# A minibinder against a bacterial PfkB carbohydrate kinase

The target was a bacterial carbohydrate kinase PfkB domain-containing protein.

Target sequence: MMLSIGDLVLDITIVTEGRLRADDDNPASITLGGGGQAANFCAWAAKLGEPARLITRVGDDDGGHLLVAELETLGVDVHAIWASQPTGVIAVLVGPNGERTMATQRGATIGLRPDDLREAWFEGVKLIHVPAYSLFEEPLAEAARAAIAFVRRGGGLLAIDLSSAAGIHQYGPARMAHVLKDLAPDLLFATRTEAEALGIRLERLTAIPVVKLGASGCTVLGEFIASPPVDEIDATGAGDALAAAFCSSYLRSANPIEAARYAVAVAAGAVTHVGARPNGIP

Starting binder: HLTKEERDEKTAKKFLKTLRKQVKDIMAAQKEKKELGLDDDSDLGKKIKKMLEELKVVYQEFFGFLMNNDVPKLPPDIMEVFSNIADVYEN

The predicted pose of the binder on its target:
Amino acid sequence: MMLSIGDLVLDITIVTEGRLRADDDNPASITLGGGGQAANFCAWAAKLGEPARLITRVGDDDGGHLLVAELETLGVDVHAIWASQPTGVIAVLVGPNGERTMATQRGATIGLRPDDLREAWFEGVKLIHVPAYSLFEEPLAEAARAAIAFVRRGGGLLAIDLSSAAGIHQYGPARMAHVLKDLAPDLLFATRTEAEALGIRLERLTAIPVVKLGASGCTVLGEFIASPPVDEIDATGAGDALAAAFCSSYLRSANPIEAARYAVAVAAGAVTHVGARPNGIP
Amino acid sequence: HLTKEERDEKTAKKFLKTLRKQVKDIMAAQKEKKELGLDDDSDLGKKIKKMLEELKVVYQEFFGFLMNNDVPKLPPDIMEVFSNIADVYEN
Repeated sequence: MMLSIGDLVLDITIVTEGRLRADDDNPASITLGGGGQAANFCAWAAKLGEPARLITRVGDDDGGHLLVAELETLGVDVHAIWASQPTGVIAVLVGPNGERTMATQRGATIGLRPDDLREAWFEGVKLIHVPAYSLFEEPLAEAARAAIAFVRRGGGLLAIDLSSAAGIHQYGPARMAHVLKDLAPDLLFATRTEAEALGIRLERLTAIPVVKLGASGCTVLGEFIASPPVDEIDATGAGDALAAAFCSSYLRSANPIEAARYAVAVAAGAVTHVGARPNGIP
Repeated sequence: HLTKEERDEKTAKKFLKTLRKQVKDIMAAQKEKKELGLDDDSDLGKKIKKMLEELKVVYQEFFGFLMNNDVPKLPPDIMEVFSNIADVYEN
């Protein structure tokens, strides 16, 4: 059982037929999908045949119910706290030159508290995955730390993903490094830009640093693992697929090089289809 | 009389059997090439390149199948096969 804690949000992508006309009706193509890094990790883990559990907080609204039902259809064991605040939403407006303008409402997830957690949810959990998004704001950050403590008492591993270079800069790189030293993750996933934003060698923070290199593959313990070549369609969510695959393999073998080889192969396959999540819904 | 789930599991096993054979054949050819000191422009080097192109096609087809279908029980050797796919492209 792998567990993650954090965002489950509605992603809305809006493609207008041209430049937005202010104070007017703009015909558009609008698509809805499930998002959130914690949710994406669990969706990929379940698709890969690894038991996955998500702890999250969503609005008691149609969006929250839909998102939970979709994850449960993918085989994720979802523990949602139902809130009076709305389900989080990220709206992306795609301009004619591919420019992306985002309107973000994190919604209910941020309000998750330690008191919402049930000790039974952590029984048999061998690894907890925590996005840095779940460490930036209270009370969610305190809930994430409590979840980590529950899993560690059971002898489980901690994996942290740095999530966002912009998020690290906004939180404060030195403050983030302090948090990471205190948590002492067994696995740490970062892009090159996220590692640079943090400003400290990842080897000082974790036993197993994994640097995600996009289409090139990854490095693990300083060793480069090349990604198999594919005809890329959409790189969205490839990093979450990589993390889920790496953690699943590492739990079986305790071999980070074998885990990296599996992870880059899964991530390469993931980019050959549209969307951040597997399309395994009947 | 197989259910859809049973047919999809059987299809996934067939894909993995094909991939495992392709990987095994490529690894054997790469080992021979290294032992003989041959380069990528040799007949064996060109054969390996063709085998890798064929592997890419089957691998992408398998991932497309997995993404479009709910396979309730993945074959237990999937991790080994995928790890070996990454390995053959490193050499």

Every structure and outcome here was computed, and none was measured in the lab.

## Y59F, L66A and L74Q

In the binder's second helix, Tyr59 hydrogen-bonded to the backbone of target Ala265 and lay against Gly269, while the Leu66 backbone bonded to target Lys47. Leu74, in the third helix, touched target Leu48.

Where these changes were made, predicted affinity was roughly preserved, and the starting design remained the running best. Phe59 gave up the hydrogen bond but lay against target Val230 and Gly269. Ala66 kept its bond, which needs no side chain, and Gln74 let go of Leu48. The lost contacts were probably minor or offset by new ones.

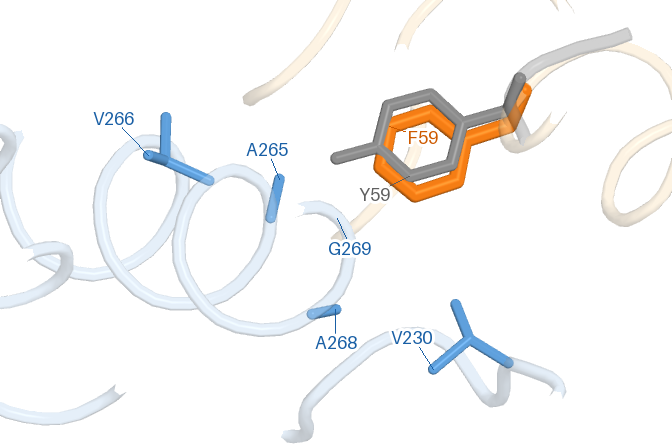
Y59F near target Val230, Ala265 and Gly269, with the old side chain gray, the new one orange and target residues blue. Throughout, dashed lines are the polar contacts of just the one model drawn; only those that persist from model to model count as bonds in the text.

## S83Q

Binder Ser83, in the third helix, only grazed target Glu258, Arg261 and Tyr262.

With S83Q, the binder was expected to bind less tightly, and the change was dropped. Glutamine packed against those same residues and hydrogen-bonded to the Glu258 backbone, while binder Lys56 lost target Pro229. The contacts, mostly gains, did not explain the decline.

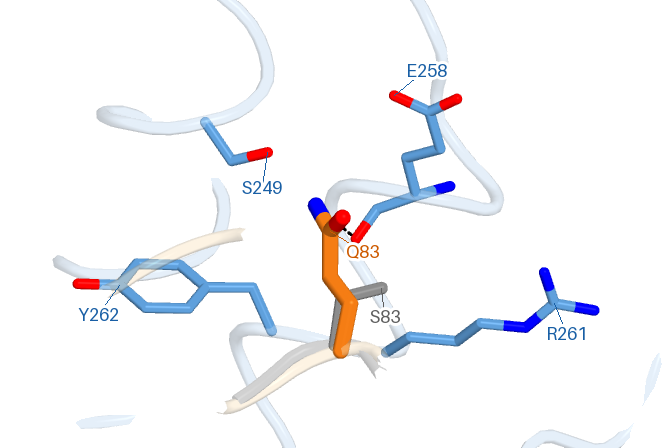
S83Q beside target Glu258, Arg261 and Tyr262.

## F82V

Binder Phe82, also in the third helix, rested on Tyr262, Ala265 and Val266 of a target helix.

For F82V, predicted binding was lower, so phenylalanine stayed. Valine still met Tyr262 and Ala265 but fell short of Val266, probably leaving too much of this hydrophobic patch uncovered.

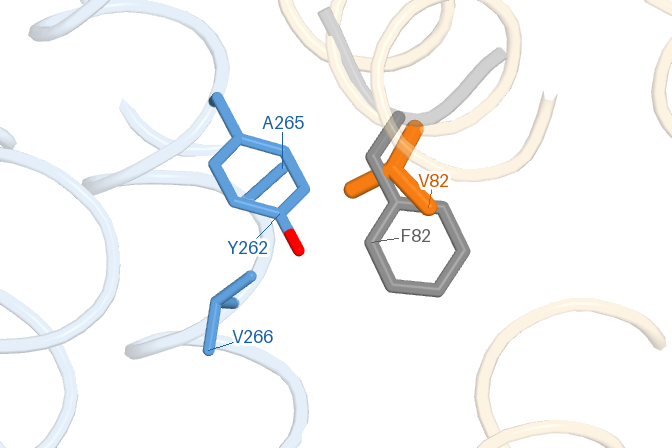
F82V against target Tyr262, Ala265 and Val266.

## D70N, F82W and A86D

This mutant enlarged Phe82 and replaced binder Asp70, a loop residue brushing target Lys47, and Ala86, which sat against target Arg261.

The prediction pointed steeply downward, and all three changes were discarded. No reliable pose emerged, so there were no new contacts to read. Tryptophan may have been too bulky, or aspartate costly to bury, but neither was tested alone.

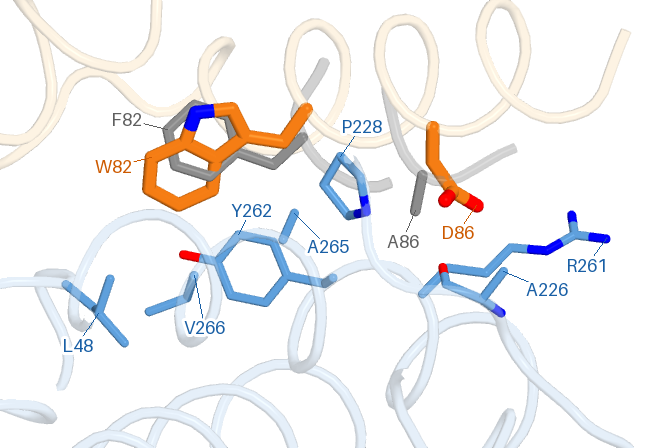
F82W and A86D with target Arg261, Tyr262, Ala265 and Val266.

## V23I and S83A

Val23, in the binder's first helix, had no lasting contact with the target, and Ser83 only skimmed it.

In short, binding was likely unchanged, and the running best stood. Ala83 settled against target Arg261 and Tyr262, while binder Leu74 lost target Leu48 and binder Met79 lost target Ser248. The gains and losses may have cancelled.

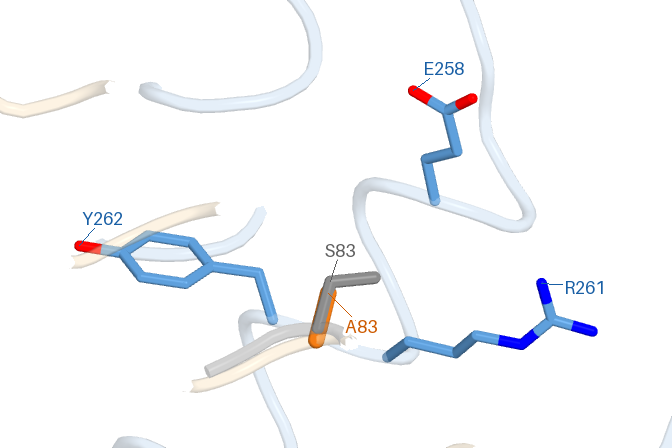
S83A beside target Glu258, Arg261 and Tyr262.

## F63Y, N68F and D87F

In the binder's second helix, Phe63 lay across target Trp44, Val266 and Gly269, and Asn68 just reached target Asn279. Binder Asp87 formed a salt bridge with target Arg261.

With these changes in place, modelled affinity held about level, and none was kept. Tyr63 retained the ring contacts and added hydrogen bonds to the backbone of target Val266 and Ala270. Phe68 met target Trp44, Ala270, His273 and Pro278. Phe87 still touched Arg261, but losing the salt bridge may have offset the gains.

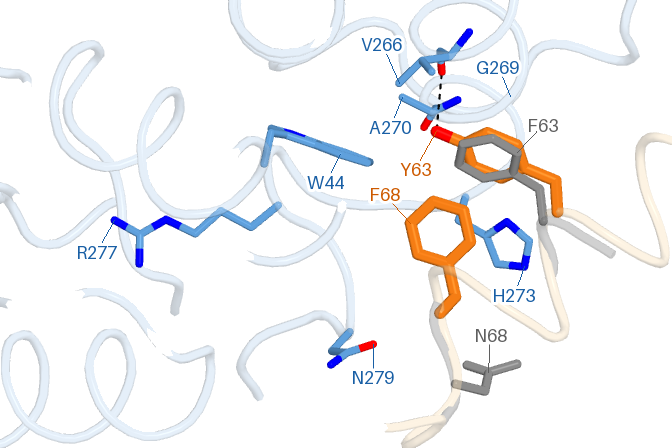
F63Y and N68F among target Trp44, Val266, Ala270 and His273.

## E90Q

Glu90, in the binder's C-terminal loop, also formed a salt bridge with target Arg261.

With E90Q, the binder was expected to bind more tightly, and this mutant became the running best. Gln90 lay along a target strand, against Ile225 and Ala226, and hydrogen-bonded to the Ala226 backbone. An amide can both donate and accept hydrogen bonds, which probably suited the strand, and Arg261 still had binder Asp87 as a partner.

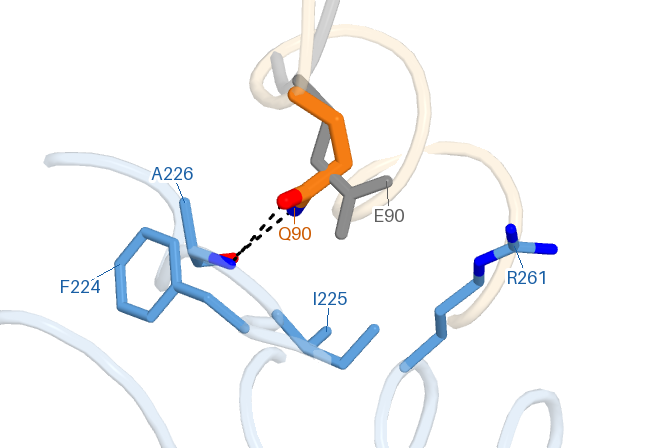
E90Q with target Ile225, Ala226 and Arg261.

## Q90D

The binder's new Gln90, resting on target Ile225 and Ala226, was replaced by the shorter, charged aspartate.

For Q90D, computed binding was lower, and glutamine was retained. Asp90 hardly reached the strand, and binder Tyr59 traded its bond to the backbone of target Ala265 for one to Pro229. Both acids had now trailed glutamine, suggesting that the strand preferred a neutral amide.

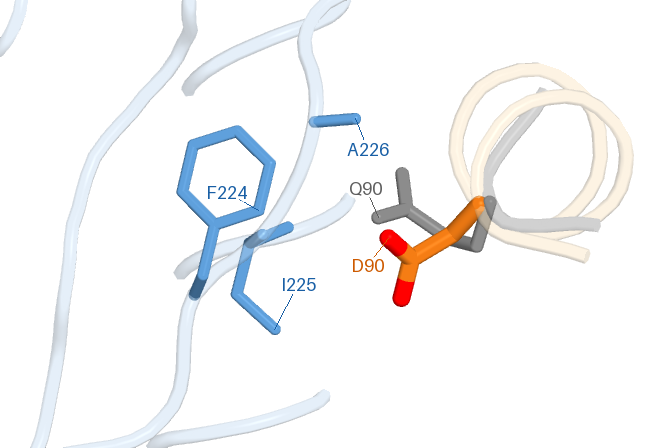
Q90D alongside target Phe224, Ile225 and Ala226.

## P75Q and S83A

Pro75, in the binder's third helix, made no persistent target contact, and Ser83 lay at the fringe of target Glu258, Arg261 and Tyr262.

Predicted binding moved upward, and both changes joined E90Q in the running best. Gln75 took over target Leu48 from binder Leu74, Ala83 packed against Arg261 and Tyr262, and binder Asp70 gained a salt bridge to target Lys47. S83A had made little difference alongside V23I, which hints at a role for Gln75, although P75Q was never isolated.

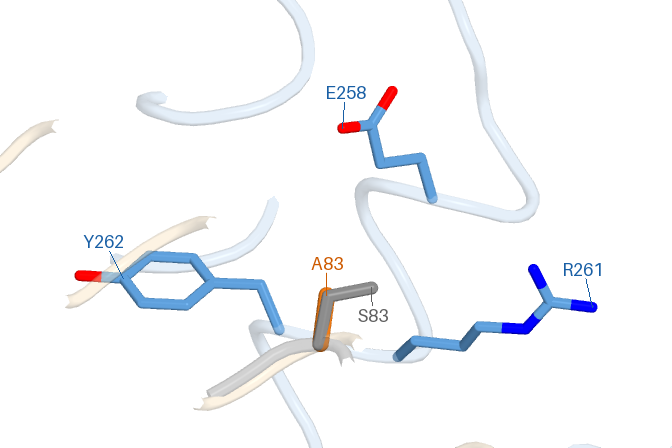
S83A facing target Glu258, Arg261 and Tyr262.

## G64D and N84D

Binder Gly64 lay just within reach of target His273, while binder Asn84 had no regular partner on the target.

The short version was likely no change in binding, so neither aspartate was carried forward. Asp64 did hydrogen-bond to His273, but such a bond may only repay the cost of displacing water.

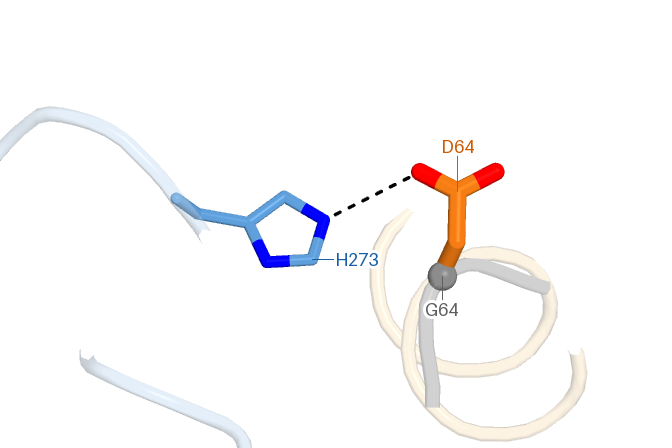
G64D next to target His273.

## F63K and M79I

In the running best, Phe63 covered target Trp44, Val266, Gly269 and Ala270, and Met79 reached from the third helix to target Ser249, Arg252 and Tyr262.

Where this pair was introduced, predicted affinity fell sharply, and the mutant was set aside. The binder shifted: Lys63 found target Asp234 and the Ala268 backbone, Ile79 met target Tyr262, Val266 and Val271, and binder Lys56 lost its salt bridge to target Asp231. A charge was probably unwelcome in the ring's hydrophobic site, though M79I may have contributed.

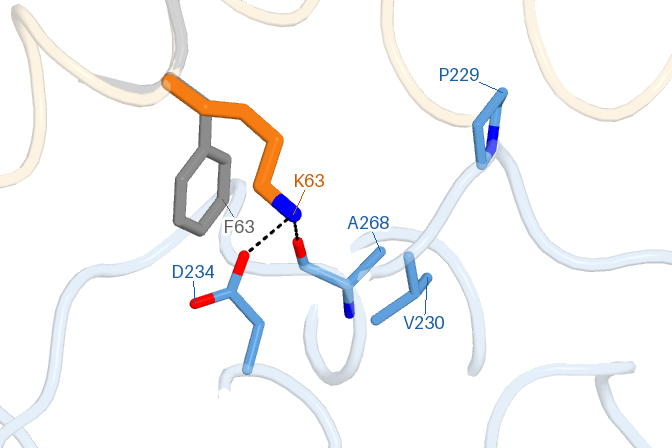
F63K near target Asp234 and Ala268, with the old binder laid onto the new pose.

## Y59E, A83S and Q90H

Binder Tyr59 lay against target Val230 and Gly269 and bonded to the backbone of Ala265 and Gly269. Ala83 touched target Arg261 and Tyr262, and Gln90 bonded to the backbone of target Phe224 and Ala226.

With these changes, the binder was expected to bind far less tightly, and the running best was unchanged. The mutant could not be placed with confidence. Burying a carboxylate where the ring had been is a plausible cause, but the other changes could share the blame.

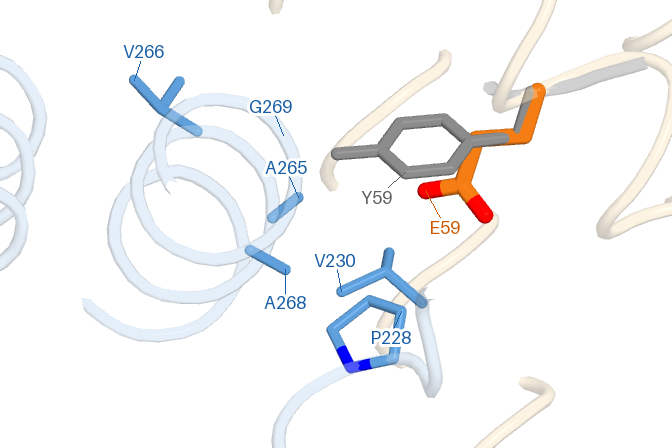
Y59E near target Val230, Ala265 and Gly269, with the mutant laid onto the earlier design's pose.

## L52K, E53K and Y59F

Leu52 and Glu53, in the binder's second helix, had no stable target contacts. Tyr59 sat between the target's Val230 loop and the helix bearing Ala265 and Gly269.

For this trio, predicted binding was higher, and all three entered the running best. Phe59 packed against Val230, Ala265 and Gly269 without hydrogen bonds, so the hydroxyl appeared dispensable. Neither lysine engaged the target directly, though their charge might have complemented target Asp231 from a distance. Y59F had earlier been part of a neutral mutant, and the credit could not be assigned.

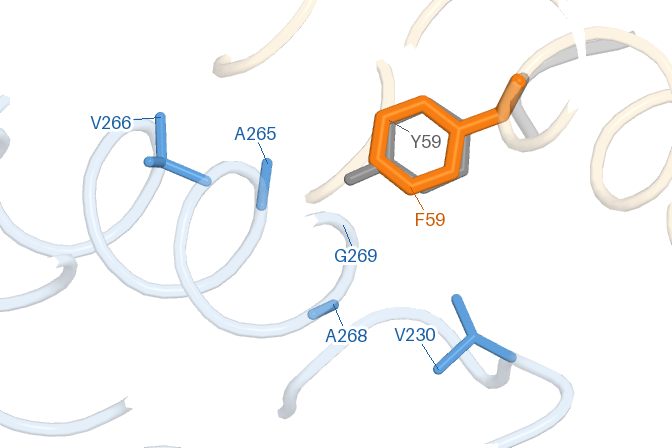
Y59F among target Val230, Ala265 and Gly269.

## F59T, M79Y and Q90Y

Binder Phe59 rested on target Val230, Ala265 and Gly269, Met79 on target Ser249, Arg252 and Tyr262, and Gln90 on the target strand.

The predicted direction was strongly downward, and nothing was kept. In a displaced pose, Thr59 and Tyr90 made only glancing contacts, Tyr79 held just Tyr262, and binder Phe63 slid off target Trp44 and Val266. Losing the ring at 59 may have unseated the helix, although the other changes clouded that reading.

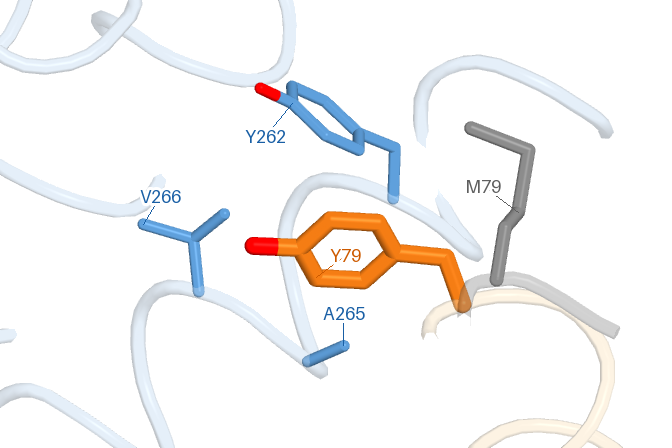
M79Y near target Tyr262, Ala265 and Val266, with the old binder laid onto the new pose.

## Y89H

Tyr89, at the end of the binder's third helix, lay against target Pro228 and Pro229.

Put briefly, Y89H likely left binding as it was, and tyrosine stayed. Histidine touched the same prolines, suggesting that either flat ring could serve.

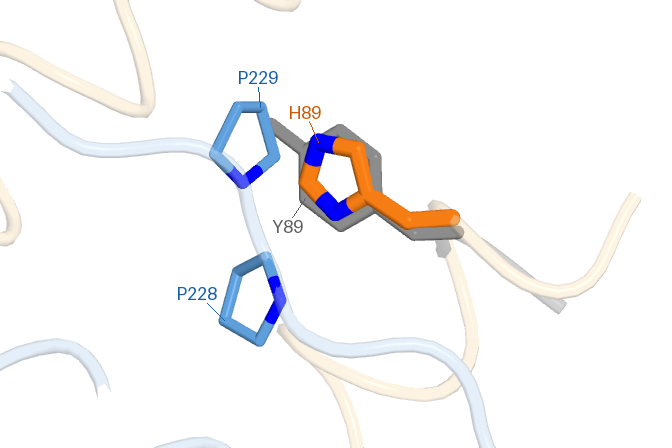
Y89H against target Pro228 and Pro229.

## F59V

This time binder Phe59, in contact with target Val230, Ala265 and Gly269, was changed alone.

Where valine replaced it, modelled affinity dropped steeply, so phenylalanine remained. Val59 made no lasting target contact, binder Gln60 lost target Thr272, and binder Phe63 lost target Trp44 and Val266. Hydrophobicity alone seemed insufficient: the ring's reach probably held its neighbors in place, and valine's poorer fit in helices may have added to the cost.

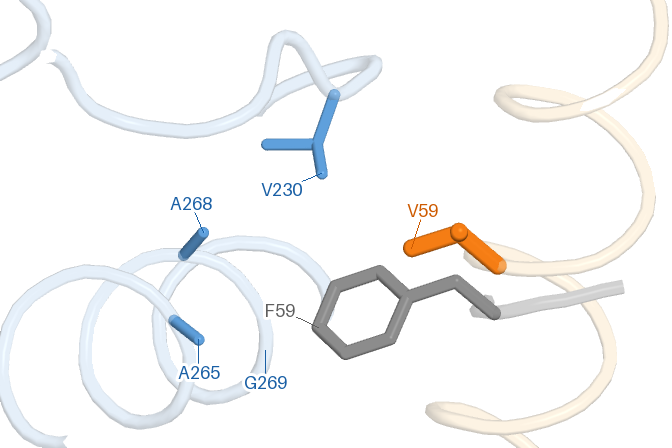
F59V with target Val230, Ala265, Ala268 and Gly269.

## F63A, N68S and Q90Y

Binder Phe63 occupied the patch around target Trp44 and Val266, Asn68 hydrogen-bonded to target Asn279, and Gln90 bonded to the backbone of target Ala226.

With these changes, weaker binding was expected, and the mutant was not adopted. Ala63 kept only target Gly269, Ser68 scarcely reached Asn279, and Tyr90 bonded to target Glu223 instead. Lost aromatic packing was a likely cause, but every changed position had given up an interaction.

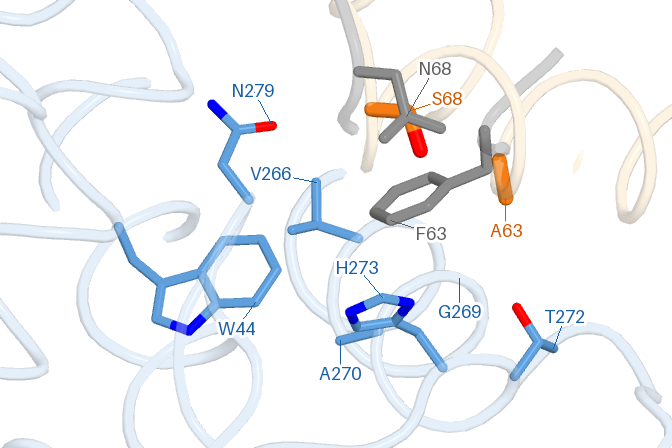
F63A and N68S near target Trp44, Val266, Gly269 and Asn279.

## The final design: L52K, E53K, Y59F, P75Q, S83A and E90Q

The best design overall carried these six changes. It was predicted to bind far better than the start, with a confidently modelled interface.

Final binder: HLTKEERDEKTAKKFLKTLRKQVKDIMAAQKEKKELGLDDDSDLGKKIKKMKKELKVVFQEFFGFLMNNDVPKLQPDIMEVFANIADVYQN

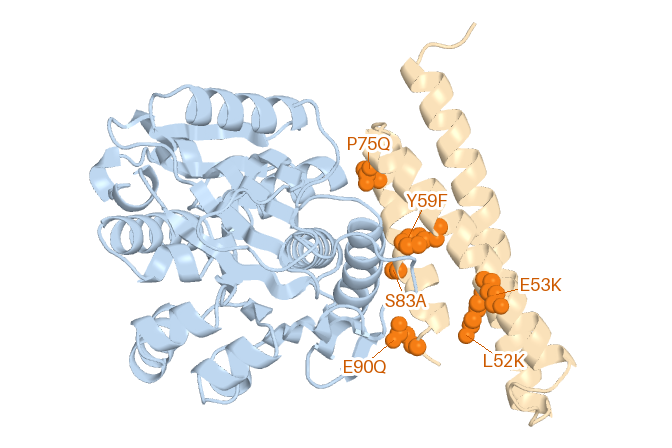
The final complex, with the target pale blue, the binder pale orange and side chains that differ from the start as orange spheres.

## What this target wants from a binder

The predictions favored aromatic rings at binder positions 59, 63 and 82, laid along the target helix from Tyr262 to Ala270, where small alanine and glycine residues probably leave room for them. Phenylalanine served at each, and tyrosine was also accommodated at 59 and 63.

Around that core, they favored glutamine at 90 for the target's Ala226 strand and accepted tyrosine or histidine at 89 against the target prolines. The best design also had a small Ala83, Gln75 on target Leu48 and Met79 on target Tyr262. Binder Gln60 and Met67, never varied, gripped the target around Asp231 and Trp44, respectively. Salt bridges joined binder Lys56, Asp70 and Asp87 to target Asp231, Lys47 and Arg261, in that order.

The predictions argued against shrinking 59 or 82 to valine, placing glutamine at 83 or leaving an acid at 90. Charges at 59 or 63, alanine at 63 and tryptophan at 82 also looked risky, although they appeared only in combinations. Extra hydrogen bonds did not reliably raise predicted affinity, so keeping the rings seated appeared to matter more.